The starting design is an 87-residue helical minibinder directed at HPr family phosphocarrier protein from Bacillaceae. All structures are predicted, and every change in binding is a computational assessment of those structures rather than a measurement.

Target sequence: MIEKKVTVLLKHGLQARAGSKFVEKASAFNSDINIIKNGRLVVGKSIMGVMTLAVRQGEEIYLTADGTDEQNAIVALETFLLNKE

Starting binder sequence: SDVMEVIKLFENDLPALYRYIYKKSGGNKRTTERIINALRNGDYDSAEKLYKDIGIDASEEIAFYRRSVKLIKEGRYDELEEYLKSL

Computed backbone of the complex, before any changes:
């Protein structure tokens, strides 16, 4: 398992479109993916979880990946979260 | 549209939740299936109670699911879009 602190740089955080794209990207990995904000954990492959976490630009979260592709998952998902588009 | 992308993901939300619930339940298939079936059937009060039984406070997630699924089923996509923006 890898846990990494990430400051989210996405222009609109994980709202609507970015949230759905995160879920799609996370779902492509075999690893279990979680996001933790202020001690609240949500399933990163779940739209219900990601939308309710309400992550905004500039917020710090912990990204966790646990599985056979956990390193690739962390790299890909962190890269997505650090994209200022 | 952004709303239609979110709607598509609701169709696959329960499989995504199954693995997490299974692990939190200590590998209890019966408990896991009860929660998943409660969500599938719209038994949100039951789902929330069953989540609490395994140590998960899902009150915010259940509230989101209840409102979103209702709006989707009723075809009220403009209202769903406004709700998503308010989060």

The binder engages mainly through helices 1 and 4. On helix 1, L9 and F10 meet target I47, D13 hydrogen-bonds to target S46, L17 and Y20 reach target V43, and R19 and K23 pair with target D32. On helix 4, E60 and E61 pair with target R40, while F64 and Y65 lie against target M48. Residues belong to the binder unless marked as the target's. Each candidate is compared with the template, the best design up to that point.

## Candidate 1: F10->M

F10->M replaces a helix 1 ring that rests on target I47. With this mutation, the binder is predicted to hold the target far more loosely, and the template is unchanged. No reliable bound arrangement emerges. In this background, flexible methionine may not supply the support that the rigid ring gives.

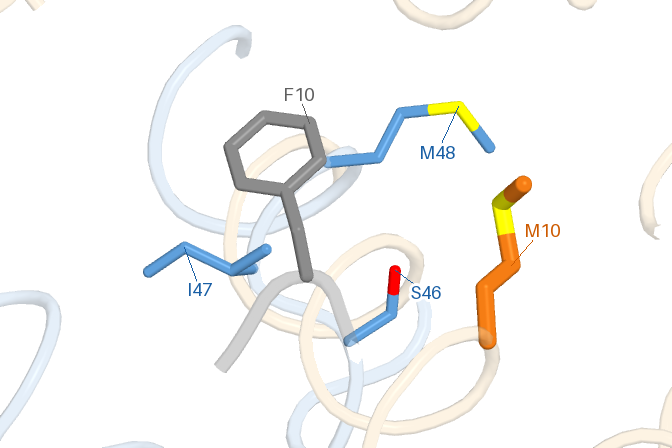
F10->M is overlaid on the template's pose, with the old side chain in gray, the new one in orange, and target S46, I47 and M48 in blue. In every panel, a dashed line is a polar contact in that particular model; the text goes by what most predictions agree on, which may be fewer bonds.

## Candidate 2: Y65->K

Y65->K changes a helix 4 tyrosine that lies against target M48. The predicted advantage goes to the variant, which becomes the template. Lysine keeps that contact and L84 gains one with target M51, although D13 loses its hydrogen bond to the target I47 backbone. Lysine plausibly offers its hydrocarbon stem to the methionine while its charged tip stays in water.

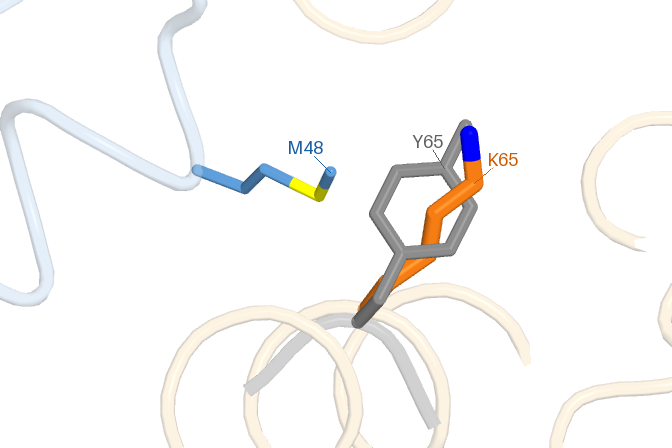
Y65->K is shown beside target M48.

## Candidate 3: K65->L

K65->L puts leucine in place of the lysine touching target M48. The result is a weaker predicted binder, so K65 stays. Leucine also touches target M48, and D13 gains hydrogen bonds to the backbone of target I47 and M48. The contacts do not explain the decline, though a preference for a charged, flexible residue would fit both substitutions.

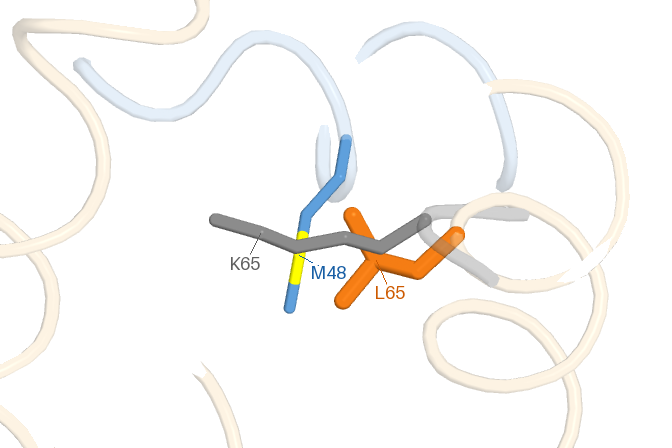
K65->L is shown beside target M48.

## Candidate 4: D2->E, M4->K, E60->K

D2->E lengthens an acid paired with target R17, M4->K alters a helix 1 residue without a persistent target contact, and E60->K reverses a charge paired with target R40. Predicted binding is preserved, and the template is kept. E2 hydrogen-bonds to the target R17 backbone, K4 remains unengaged, and K60 touches target R40 and T52 despite placing like charges together. Either the two salt bridges matter little or the changes offset one another.

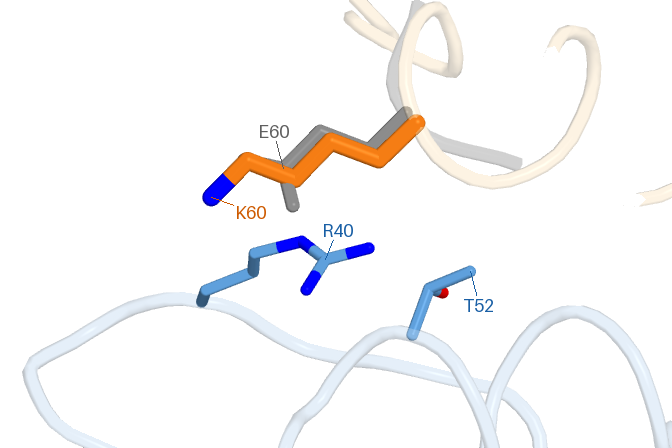
E60->K is shown with target R40 and T52.

## Candidate 5: Y20->I

Y20->I removes a helix 1 ring that covers target strand residues L41 and V43. The computed consequence is greatly weakened binding, and Y20 is retained. The variant cannot be placed on the target with confidence. Isoleucine, shorter and branched near the backbone, may be poorly shaped to lie across this strand.

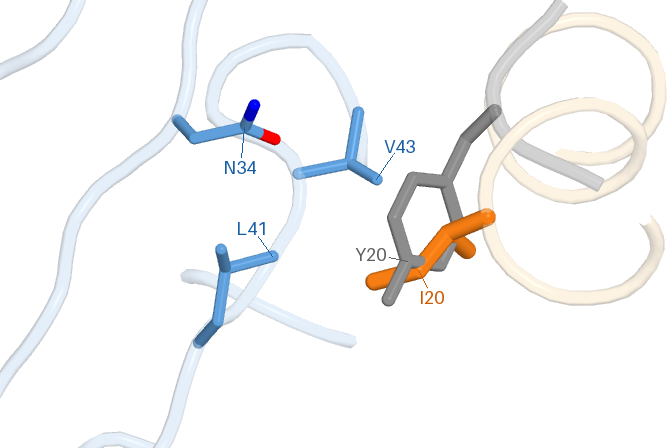
Y20->I is shown with target N34, L41 and V43.

## Candidate 6: L9->M, L17->V, E60->W

L9->M alters a contact with target S20, V23 and I47; L17->V shortens a residue touching target V43, S46 and M48; and E60->W removes an acid paired with target R40. Modelled binding moves downward, and none is carried forward. M9 keeps the same partners, V17 reaches only target V43, and W60 lies against target R40, V42 and T52. Reduced packing at position 17 or the lost salt bridge could contribute, but neither is isolated.

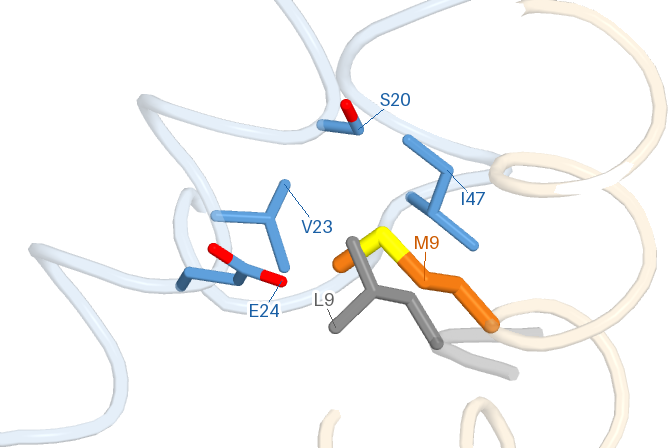
L9->M is shown with target S20, V23, E24 and I47.

## Candidate 7: F64->Y

F64->Y adds a hydroxyl to the helix 4 ring seated among target M48, M51 and T52. Once it is added, the binder is expected to bind far more loosely, so F64 stays. No dependable complex is obtained. A likely reason is that this largely nonpolar patch offers the hydroxyl neither room nor compensation for leaving water.

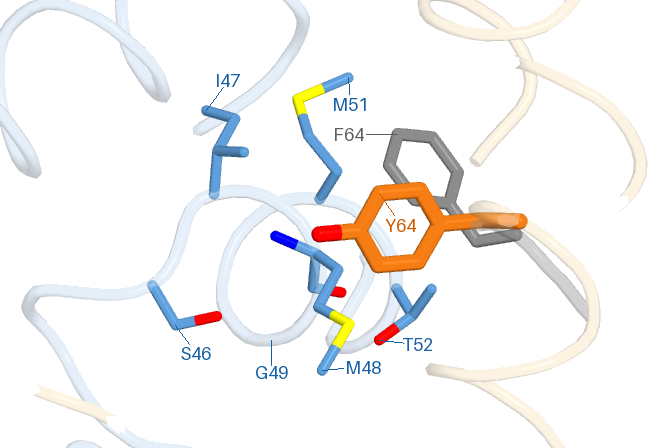
F64->Y is overlaid on the template's pose with target S46, I47, M48, G49, M51 and T52.

## Candidate 8: D2->Q

D2->Q neutralizes the helix 1 acid paired with target R17. The predicted comparison is a tie, and the template stands. Q2 only grazes target A16 and R17, and L84 and L87 lose contact with target M51. The salt bridge appears dispensable, perhaps because water screens charges near the chain end.

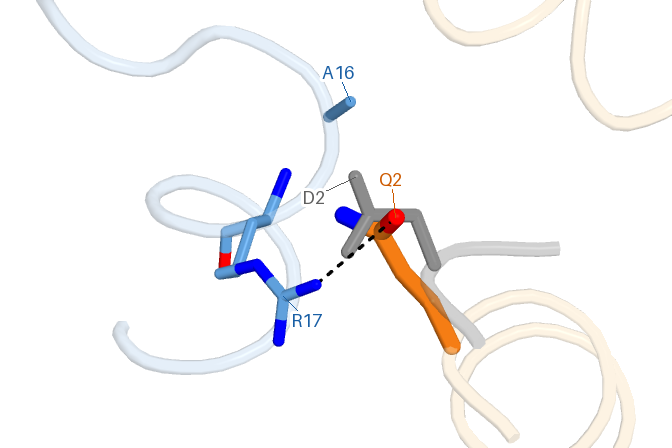
D2->Q is shown with target A16 and R17.

## Candidate 9: K85->N

K85->N changes a helix 5 lysine in marginal contact with target Q15. The variant is a comparable binder in the model and is not retained. N85 just brushes target Q15 and A16, while L9 gains contact with target E24. Position 85 seems too peripheral for this exchange to matter.

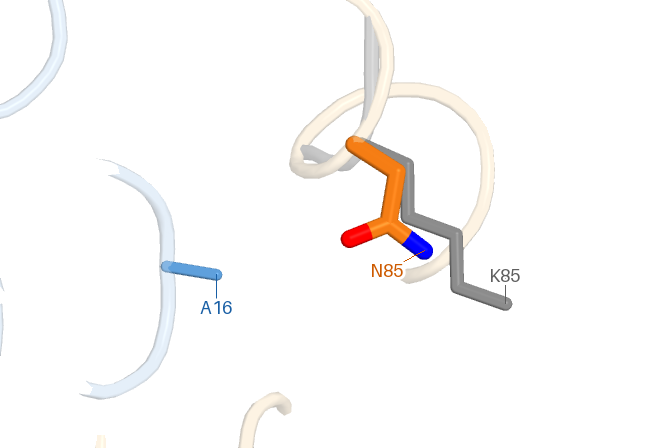
K85->N is shown near target A16.

## Candidate 10: Y20->L

Y20->L substitutes leucine for the ring over target L41 and V43. Predicted binding is impaired, and the template keeps Y20. Leucine touches both residues, but K23 loses a salt bridge to target D66. Together with the larger penalty for isoleucine, this suggests that a flat ring or a polar group suits the strand better than an aliphatic chain.

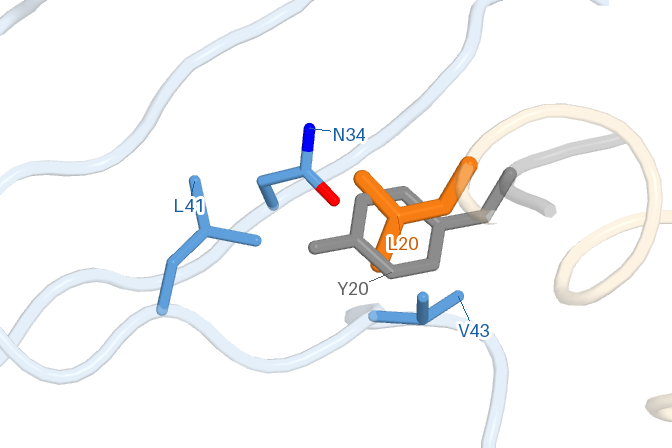
Y20->L is shown with target N34, L41 and V43.

## Candidate 11: L87->F

L87->F enlarges the C-terminal residue, which touches target M51 and forms backbone hydrogen bonds with target Q15 and R56. The predicted consequence is strengthened binding, and F87 enters the template. The ring spans target M51 and T52, and of the two hydrogen bonds only that to target Q15 persists. Broader coverage of the patch that F64 also occupies may account for the gain.

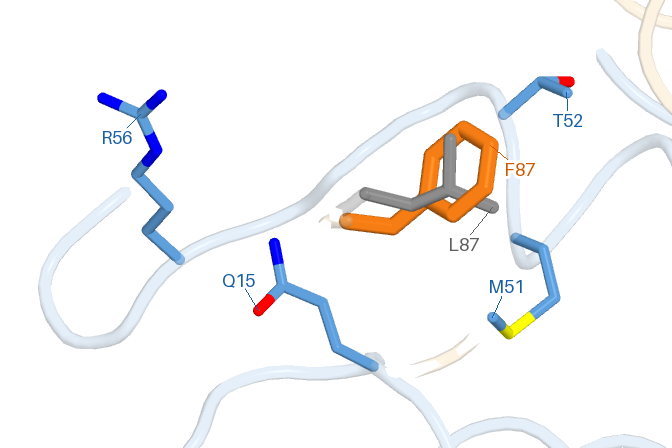
L87->F is shown with target Q15, M51, T52 and R56.

## Candidate 12: L84->H

L84->H replaces a helix 5 leucine that lightly touches target A16 and M51. According to the model, binding moves sharply downward, so L84 stays. The bound position becomes uncertain, and such light contacts do not explain the size of the loss. Leucine may support the binder's own packing in a way that polar histidine cannot.

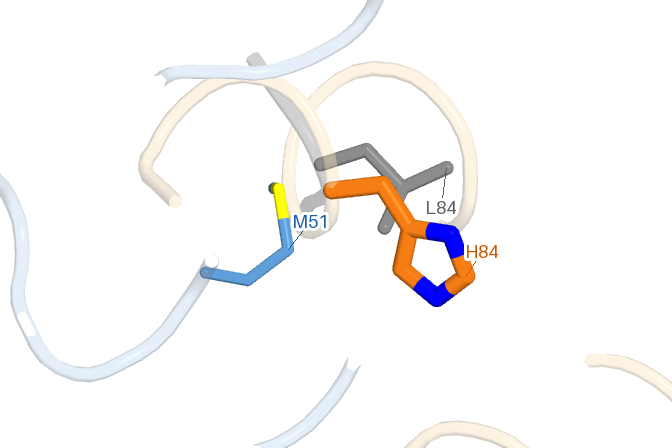
L84->H is overlaid on the template's pose beside target M51.

## Candidate 13: F10->M, L17->V, Y20->H

F10->M, L17->V and Y20->H all fall on helix 1. In the template, F10 touches target I47, L17 touches target V43, S46 and M48, and Y20 covers target L41 and V43. With all three mutations, the binder is predicted to bind more tightly and becomes the template.

M10 keeps target I47, while V17 and H20 touch only target V43. D13 gains hydrogen bonds to the backbone of target I47 and M48, L9 reaches target E24, and E60 loses its salt bridge to target R40. The smaller side chains may together let the helix settle differently, with histidine preserving a flat, polar ring. No single mutation can be credited: F10->M alone is strongly unfavorable in the starting design, and L17->V also appears in an unfavorable combination.

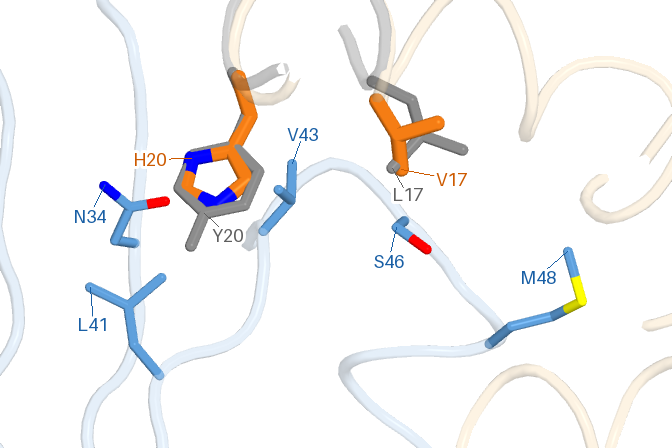
L17->V and Y20->H are shown with target N34, L41, V43, S46 and M48.

## Candidate 14: L9->K, R19->Y, K65->F

L9->K puts a charge where leucine meets target S20, V23, E24 and I47; R19->Y removes a salt bridge to target D32; and K65->F changes a contact with target M48. The prediction favors the template by a wide margin, and it is kept. K9 loses target S20, Y19 finds no stable partner, F65 still touches target M48, and K23 no longer pairs with target D66. Charge beside nonpolar residues, lost ion pairs and a hydrophobic residue at position 65 are all plausible costs that cannot be separated here.

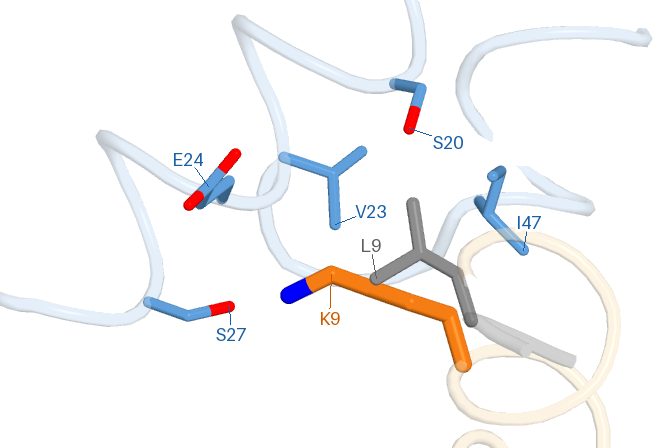
L9->K is shown with target S20, V23, E24, S27 and I47.

## Candidate 15: F87->L

F87->L restores leucine where the ring covers target M51 and T52. The variant is a comparable predicted binder, and F87 remains in the template. Leucine touches only target M51 and lacks the backbone hydrogen bond to target Q15. The earlier benefit of phenylalanine may therefore depend on the rest of the interface.

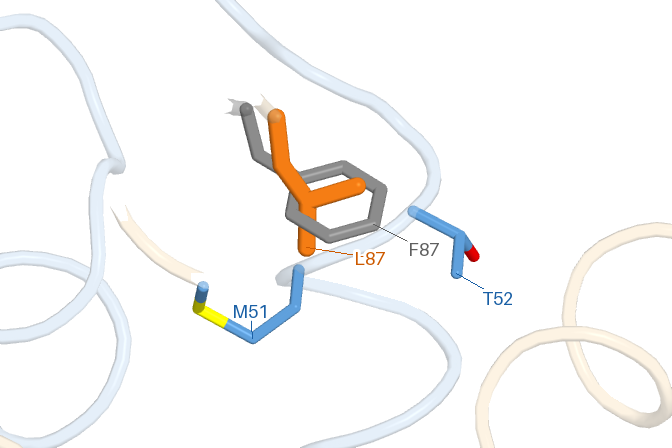
F87->L is shown with target M51 and T52.

## Candidate 16: E5->D

E5->D shortens a helix 1 acid lying near the similarly charged target E24. Computed binding is preserved, and the template is unchanged. D5 no longer sits close to that acid and only skims target S20, suggesting that the original repulsion costs little.

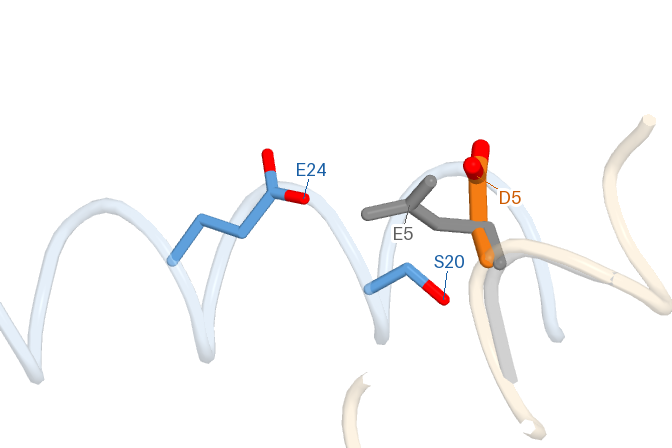
E5->D is shown with target S20 and E24.

## Candidate 17: L9->I, K23->R, F64->R

L9->I shifts the branch point of the side chain against target S20, V23, E24 and I47; K23->R exchanges the base paired with target D32 and D66; and F64->R replaces the ring on target M48, M51 and T52. The modelled consequence is greatly weakened binding, and the template stands. No trustworthy bound structure results. A charge on the methionine patch is a plausible cause, consistent with F64->Y, but the other mutations may contribute.

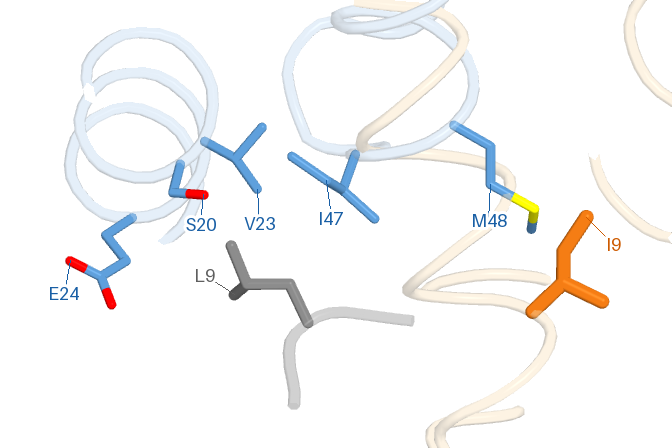
L9->I is overlaid on the template's pose with target S20, V23, E24, I47 and M48.

## Resulting design and target preferences

Candidate 13 is the best design overall. It carries F10->M, L17->V, Y20->H, Y65->K and L87->F, has a confidently modelled interface, and is predicted to bind far better than the starting design.

Final binder sequence: SDVMEVIKLMENDLPAVYRHIYKKSGGNKRTTERIINALRNGDYDSAEKLYKDIGIDASEEIAFKRRSVKLIKEGRYDELEEYLKSF

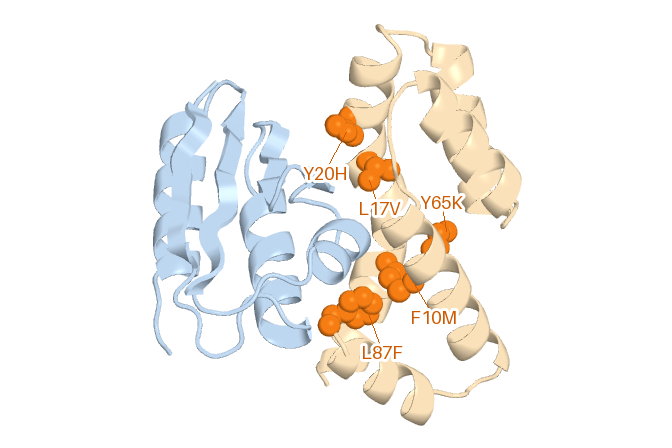
The final complex is shown with the target in pale blue, the binder in pale orange, and the side chains that differ from the start as orange spheres.

The predictions favor nonpolar coverage of target I47, M48 and M51, with phenylalanine at binder position 64, leucine at 84, and phenylalanine or leucine at 87. Leucine also appears suitable at 9, although its replacements occur only in combinations. Lysine is preferred to tyrosine or leucine at 65. Along helix 1, M10, V17 and H20 are favored as a set, with a flat, polar ring facing target V43. D13 supplies hydrogen bonds around target S46 to M48, but it is never mutated, and gaining such bonds does not consistently improve predicted binding.

Around this center, R19 and K23 complement the target's acids and E61 pairs with target R40, though their individual contributions are untested. Positions 2, 5 and 85 tolerate the polar exchanges tried. The predictions argue against a polar or charged group at 64, histidine at 84, branched aliphatic residues at 20, and methionine at 10 without its accompanying changes.